User: How does this antibody Fv sit on its target, holo-[acyl-carrier-protein] synthase?

Target: MPGPGKVSVGIDVVDLDRFEDLLKRHGERAKNRFFTPYERNYCEGWKGGEFACFAGKFAAKEAFLKALGTGLAYGIRWKDIEVRNDKRGTPYLELSGKASALLGGRKVAVSISHSKSTAVAVSMIFPSH

Starting design: VH: QVQLVQSGAEVKKPGASVKVSCKASGYTPRFYDDSWVRQAPGQGIEWMGWIFGFVDDTNYAQKVQGRVTMTTDRSTSTAYMDLRSLRSDDTAVYYCARYRYNVSALSSGGPDIEVWGQGTTVTVSS VL: DVVMTQSPLSLPVTLGQPASISCRSSQSLLENDGSNSLNWFQQRPGQSPRRLIYKVSNRASGVPDRFSGSGSGTDFTLKISRVEAEDVGFYYCMQEGRSSNTFGGGTKVEIK

The predicted pose of the binder on its target:
Amino acid sequence: MPGPGKVSVGIDVVDLDRFEDLLKRHGERAKNRFFTPYERNYCEGWKGGEFACFAGKFAAKEAFLKALGTGLAYGIRWKDIEVRNDKRGTPYLELSGKASALLGGRKVAVSISHSKSTAVAVSMIFPSH
Amino acid sequence: QVQLVQSGAEVKKPGASVKVSCKASGYTPRFYDDSWVRQAPGQGIEWMGWIFGFVDDTNYAQKVQGRVTMTTDRSTSTAYMDLRSLRSDDTAVYYCARYRYNVSALSSGGPDIEVWGQGTTVTVSS
Amino acid sequence: DVVMTQSPLSLPVTLGQPASISCRSSQSLLENDGSNSLNWFQQRPGQSPRRLIYKVSNRASGVPDRFSGSGSGTDFTLKISRVEAEDVGFYYCMQEGRSSNTFGGGTKVEIK
């Protein structure tokens, strides 16, 4: 039985210009460490919005780690937290490795939004059931 | 607050190597560069290179390419600069600097911050 | 490598008066996004360097507003609107490129 209705929540807010500067300076190796081939293919297809897309996915991974309560610890890798999109563009998380193990059978949700200057993500982890 | 503490002064003979350490106290940021510069006596500042501590990617000045190796140990928050085949014109004060990338829109965590070590005198004499 | 040339090499100034330092690059520093990766550093006597200005005109954290930077392409200027005693030392421009960084030769600022 899951605990009585406990939901874990994490939020993260990323400055688009600062994130773009980081990726322009160190981009290919940083992108490869952070993002799966799926995530890279998805964001690199955004005409004029590549860095905003990456910032949103980075914020989502951070929000998830905050909700999980571990940070990037216990052998969790950035690529273990894959931010995918359905046919309507709605983000969802696919977890692997240590991130999946620590999540257990719990369900997870994510939402991402952008302004001209920021990306924000929220992640929620629900008890089993 | 972050402080960078460098290893002590070194006296070396031509042809030897020197390894300077640069230890950061306090919080280790998620994204940072460790940069190295040097300043010969009475001279200006010369850039030697940087290492991006997230993926250990490096970029070296052409003048020292092939003779320098920069590394980082994230578990001790220490950067290293190893300069080989020393010559008398390598005599200088060597400085490290750490640049923290702050990608948070919540700027209460602070702007991008740059901190400098105190310098390490390396003397190369025959 | 990009060569950075500063002038003057020595700049005696009177307290409370303005000071101006020029920096010229051997190649345009203008990027495709309209930015220039030109920085200014200060080194007070006996101290480590510190960054004053990044991306031409942005003051680093804790830098007084009497310091300002301007320029584009190959020609850049650091200005001190009212020189104070603590401003004595050396000033360096530095270009920050993808493959290399280079410093200018430096400008010594001293009080008359």
């Amino acid at each position: 039985m899951p605990g009585p209705g406990k939901v874990s929540v994490g939020i993260d807010v990323v400055d688009l210009d600062r994130f773009e500067d980081l990726l322009k300076r160190h981009g290919e190796r940083a992108k490869n460490r952070f993002f799966t081939p799926y995530e890279r293919n998805y964001c690199e297809g955004w005409k004029g919005g590549e860095f905003a897309c990456f910032a949103g996915k980075f914020a989502a991974k951070e929000a998830f780690l905050k909700a999980l309560g571990t940070g990037l610890a216990y052998g969790i890798r950035w690529k273990d937290i894959e931010v995918r999109n359905d046919k309507r563009g709605t983000p969802y998380l696919e977890l692997s490795g240590k991130a999946s193990a620590l999540l257990g059978g719990r369900k997870v949700a994510v939402s991402i939004s952008h302004s001209k200057s920021t990306a924000v993500a929220v992640s929620m982890i629900f008890p089993s059931h | 607050q972050v402080q960078l503490v460098q290893s002590g002064a070194e006296v070396k003979k031509p042809g030897a190597s020197v390894k300077v350490s640069c230890k950061a106290s306090g919080y280790t940021p998620r994204f940072y560069d460790d940069s190295w510069v040097r300043q010969a006596p009475g001279q200006g500042i010369e850039w030697m290179g940087w290492i991006f501590g997230f993926v250990d990617d490096t970029n070296y000045a052409q003048k020292v390419q092939g003779r320098v190796t920069m590394t980082t140990d994230r578990s001790t928050s220490t950067a290293y600069m190893d300069l080989r085949s020393l010559r008398s014109d390598d005599t200088a004060v060597y400085y490290c600097a750490r640049y923290r990338y702050n990608v948070s829109a919540l700027s209460s965590g602070g702007p991008d911050i740059e901190v400098w070590g105190q310098g390490t005198t390396v003397t190369v004499s025959s | 490598d990009v060569v950075m040339t500063q002038s003057p090499l020595s700049l005696p100034v009177t307290l409370g008066q303005p000071a101006s330092i020029s920096c010229r690059s051997s190649q345009s520093l203008l990027e495709n996004d309209g930015s220039n990766s030109l920085n200014w550093f200060q080194q007070r006597p006996g101290q480590s360097p510190r960054r004053l200005i990044y991306k031409v005109s942005n003051r680093a954290s804790g830098v007084p507003d009497r310091f300002s930077g301007s320029g584009s392409g190959t020609d850049f200027t650091l200005k001190i609107s009212r020189v104070e005693a603590e401003d004595v030392g050396f000033y360096y421009c530095m270009q920050e490129g993808r493959s290399s960084n280079t410093f200018g030769g430096g400008t010594k600022v001293e009080i008359k």

Expert: All structures and outcomes here are computed, not measured. Numbering runs sequentially along each chain.

Heavy-chain F31, W50, F52, F54 and Y101 cover a helical face including target L22, H26, F34, F58 and W78. CDR-H3 pairs its backbone with target V13 and D15, while light-chain K55 and E96 form salt bridges with target D21 and R25, respectively.

User: Does heavy-chain D33→Y with F52→L outperform the starting design?

Expert: No, it is predicted to underperform. Originally, the aspartate hydrogen-bonds to target H26, and the phenylalanine lies against target L22 and H26. The variant cannot be placed reliably, so neither change can be singled out.

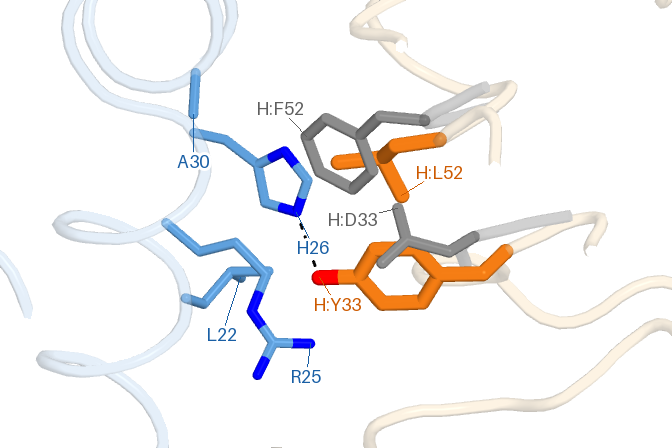
Heavy-chain D33→Y and F52→L near target L22, R25 and H26, with old side chains gray, new ones orange and target residues blue. In every panel, a dashed line is a polar contact in that particular model; only those that persist from model to model count as bonds in the text.

User: Is binding better after heavy-chain F31→I and D33→E?

Expert: No, predicted binding is worse. These changes replace the ring touching target L22, F34 and F58 and lengthen the acid beside target H26. Without a dependable pose, the cause stays open.

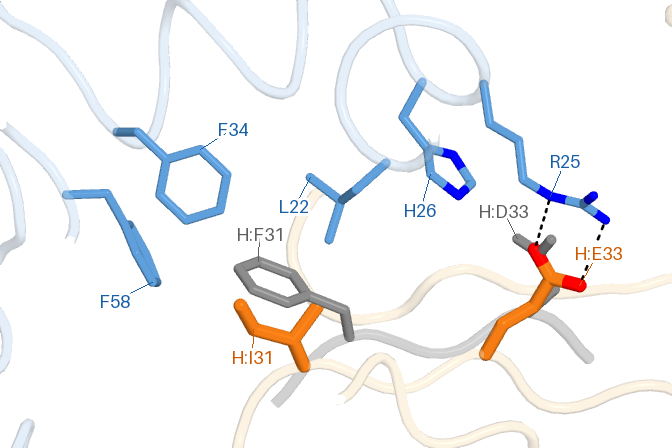
Heavy-chain F31→I and D33→E with target L22, H26, F34 and F58.

User: Do heavy-chain D33→E and F54→Y make the binder less effective?

Expert: No, far more effective in the prediction, and both enter the running best. The longer glutamate keeps the bond to target H26 and reaches target R25 for a salt bridge. Tyrosine preserves the packing against target R33, F34 and W78 and adds a hydrogen bond to that tryptophan. Either or both could explain the gain.

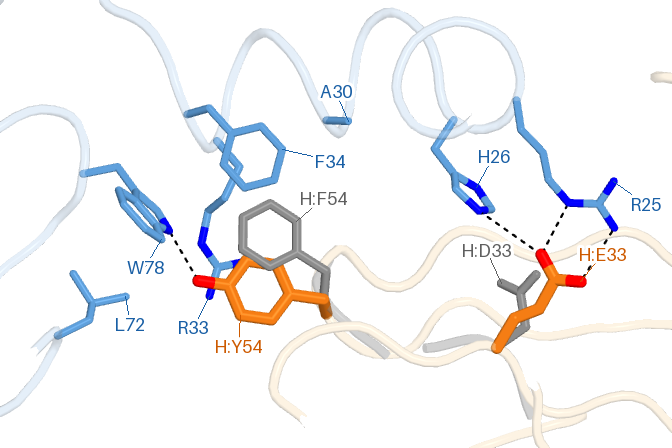
Heavy-chain D33→E and F54→Y with target R25, H26, R33, F34 and W78.

User: Would heavy-chain G110→S improve on the running best?

Expert: No, it is modelled as a lateral move and is dropped. Glycine only grazes target R18, and serine finds no lasting partner.

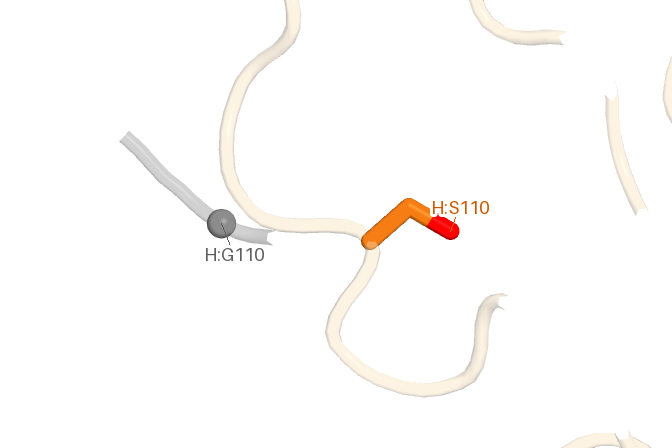
Heavy-chain G110→S, with the old binder overlaid on the new pose and no target residue close enough to draw.

User: Do heavy-chain S108→Y and G110→K weaken or strengthen the grip?

Expert: They greatly weaken the predicted grip. Neither position holds the target steadily before or after, so contacts don't explain it. Repulsion between the lysine and target R18 is one possibility.

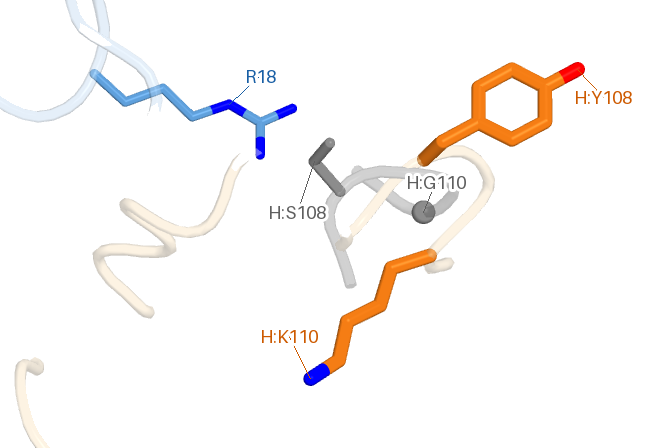
Heavy-chain S108→Y and G110→K with target R18.

User: Can light-chain N32→S with S35→K be regarded as beneficial?

Expert: Yes, the predictions favor the pair, and it carries forward. Neither position has a stable target contact, old or new. Light-chain R98 gains a hydrogen bond to the backbone of target R25, so the effect may be indirect.

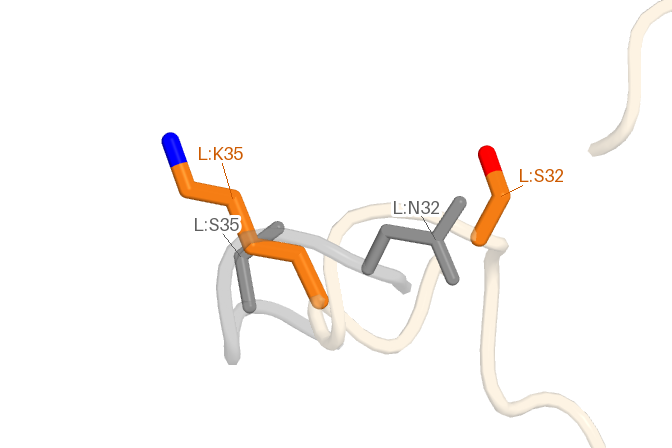
Light-chain N32→S and S35→K, with no target residue close enough to draw.

User: Does heavy-chain F31→S outperform the running best?

Expert: No, it is predicted to fall far behind, with no reliable pose. Small, polar serine probably cannot replace the ring against hydrophobic target L22, F34 and F58. Losing that ring may also explain the earlier isoleucine step.

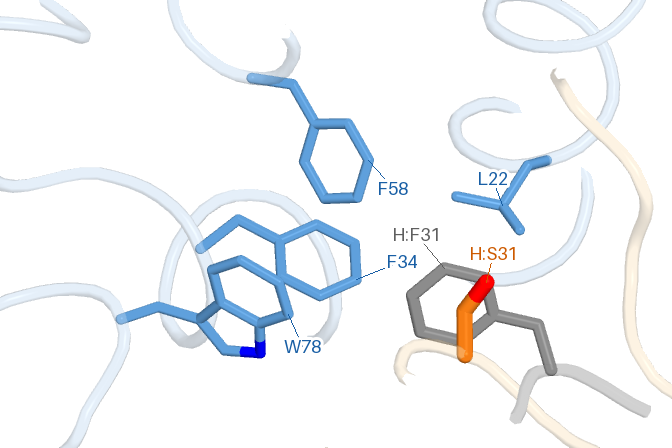
Heavy-chain F31→S with target L22, F34, F58 and W78.

User: Is binding better after light-chain E96→D?

Expert: Better, yes, as computed, and the change stays. The shorter acid trades a salt bridge with target R25 for a backbone hydrogen bond. That arginine loses two other hydrogen-bond partners, while light-chain K35 gains a salt bridge to target D17. The benefit may come from the light chain settling differently.

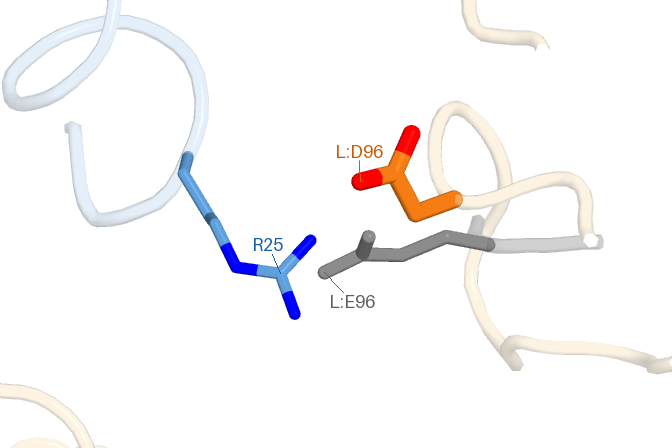
Light-chain E96→D with target R25.

User: Do heavy-chain E33→Q and S104→N make the binder less effective?

Expert: Yes, far less effective by prediction. Glutamine keeps the hydrogen bond to target H26 but loses the salt bridge to target R25, and heavy-chain W50 slips off that arginine. Asparagine bonds to target D12, replacing a backbone bond to target R18. The lost charge is a plausible cause, though this step doesn't isolate it.

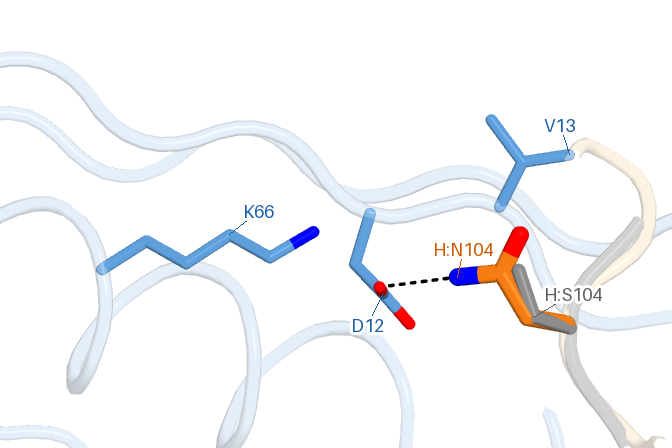
Heavy-chain S104→N with target D12, V13 and K66.

User: Would heavy-chain A105→L be an improvement?

Expert: No, expected binding is about the same, so alanine stays. Both residues touch target V13 and D15 and pair with the valine through their backbone, which probably makes side-chain size secondary.

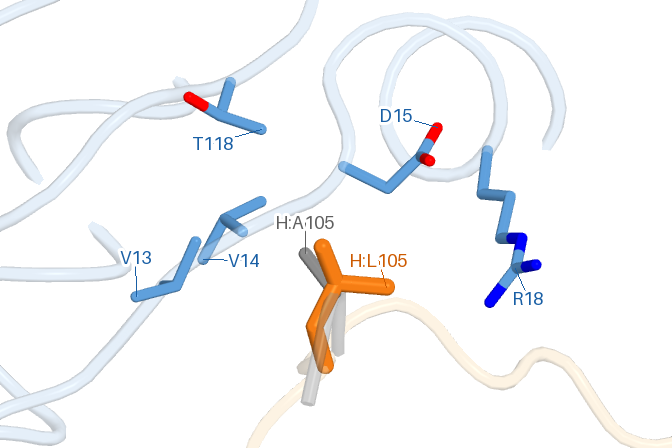
Heavy-chain A105→L with target V13, V14, D15 and R18.

User: Does heavy-chain W50→L weaken or strengthen the grip?

Expert: It sharply weakens the modelled grip. Tryptophan rests against target R25 and H26, whereas leucine only brushes the arginine. Heavy-chain E33 also loses its bond to the histidine, suggesting that the broad ring supports neighboring polar contacts.

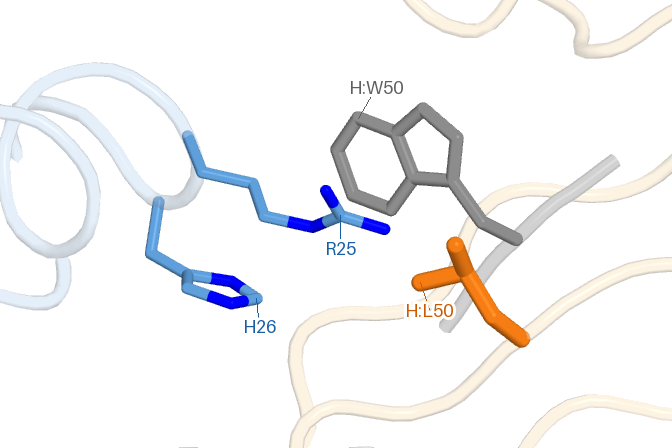
Heavy-chain W50→L with target R25 and H26.

User: Is heavy-chain F52→L with N102→E beneficial?

Expert: No, it is predicted to be highly detrimental. Phenylalanine contacts target L22 and H26, and asparagine makes a backbone bond to target R18, but their replacements cannot be placed with confidence. Both steps containing this leucine fare poorly, which hints that the ring matters without proving it.

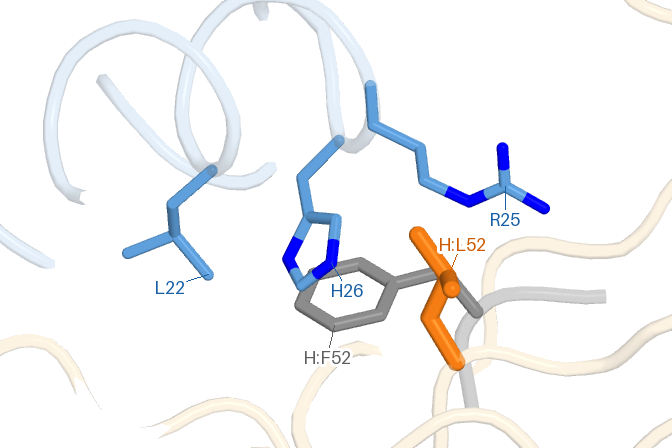
Heavy-chain F52→L with target L22, R25 and H26.

User: Does heavy-chain V103→I with light-chain S99→R outperform the running best?

Expert: Yes, it is predicted to, and both are kept. Isoleucine retains the backbone pairing with target D15, and its extra carbon extends packing from target F19 to R18 and F58. Where serine has no regular partner, arginine lies against target R25 and hydrogen-bonds to its backbone. Light-chain E31 also gains a salt bridge to target K24. Either change could be responsible.

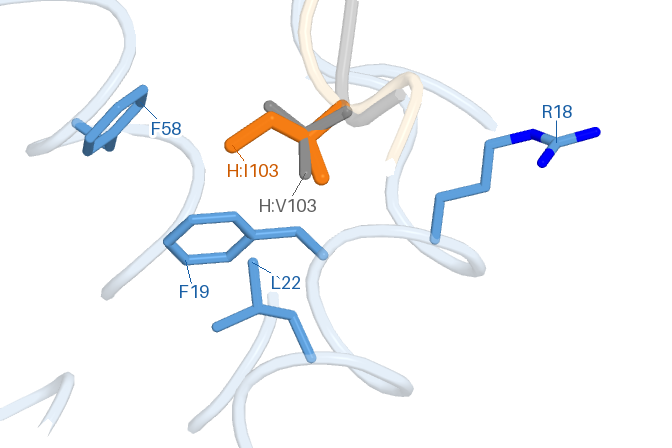
Heavy-chain V103→I with target R18, F19, L22 and F58.

User: Is binding better after light-chain E31→D and D96→N?

Expert: No, computed binding is about level, and neither is adopted. The shorter acid still pairs with target K24, and asparagine keeps the backbone bond to target R25, which apparently needs no charge.

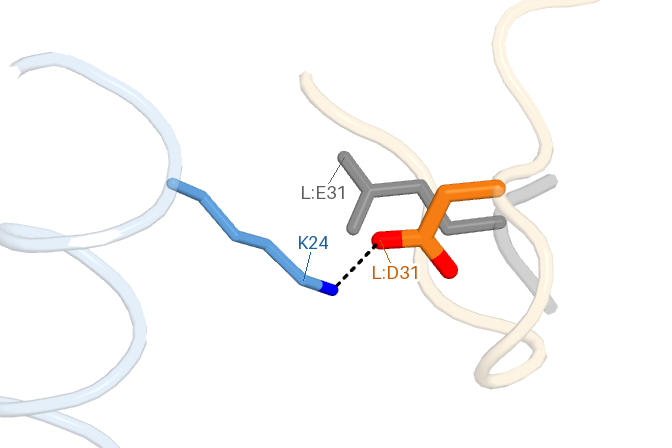
Light-chain E31→D with target K24.

User: Does heavy-chain A105→L with light-chain E31→D make the binder less effective?

Expert: No, it is predicted to be about equally effective, so the running best stands. The backbone bond to target V13 and salt bridge to target K24 persist. Leucine adds contact with target D15, without evident benefit.

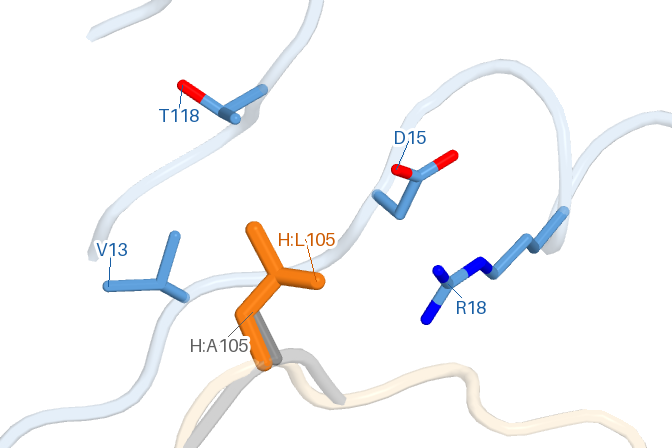
Heavy-chain A105→L with target V13, D15 and R18.

User: Would swapping in light-chain D33→E improve the design?

Expert: No, the prediction shows a sideways move, and aspartate stays. It pairs with target K24 but sits near the like-charged target E20. Glutamate engages neither, so losing an attraction and a repulsion may cancel out.

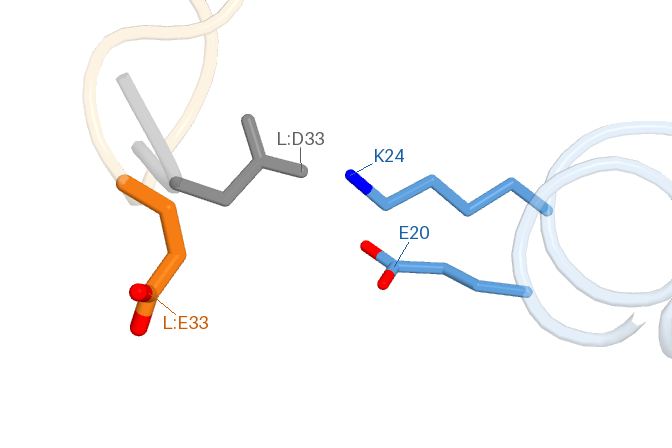
Light-chain D33→E with target E20 and K24.

User: Which design is best overall, and what does this target want?

Expert: The best design is: VH: QVQLVQSGAEVKKPGASVKVSCKASGYTPRFYEDSWVRQAPGQGIEWMGWIFGYVDDTNYAQKVQGRVTMTTDRSTSTAYMDLRSLRSDDTAVYYCARYRYNISALSSGGPDIEVWGQGTTVTVSS VL: DVVMTQSPLSLPVTLGQPASISCRSSQSLLESDGKNSLNWFQQRPGQSPRRLIYKVSNRASGVPDRFSGSGSGTDFTLKISRVEAEDVGFYYCMQDGRRSNTFGGGTKVEIK

It carries heavy-chain D33→E, F54→Y and V103→I, plus light-chain N32→S, S35→K, E96→D and S99→R. Its interface is confidently modelled, and its predicted binding is far better than the start's.

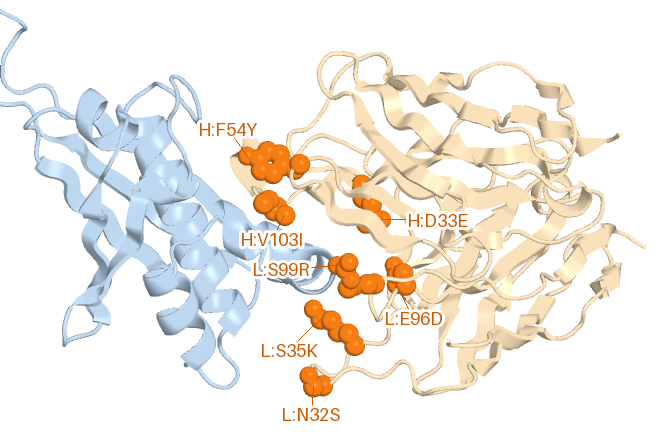
The final complex, with the target pale blue, the binder pale orange and changed side chains as orange spheres.

The predictions favor aromatic rings at heavy-chain 31 and 50, and probably 52, covering target L22, R25, H26, F34 and F58. They favor heavy-chain glutamate 33 reaching target R25, together with heavy-chain tyrosine 54 bonding to target W78. CDR-H3 pairs with the target strand through its backbone, with heavy-chain isoleucine 103 supplying hydrophobic packing.

On the light chain, they favor a short aspartate or asparagine at 96 and, each as part of a paired change, lysine at 35 and arginine at 99. Either acid at light-chain 31 suits target K24.

They argue against shrinking the aromatic side chains and, less certainly, against neutralizing heavy-chain 33 or adding bulk and positive charge at heavy-chain 108 and 110.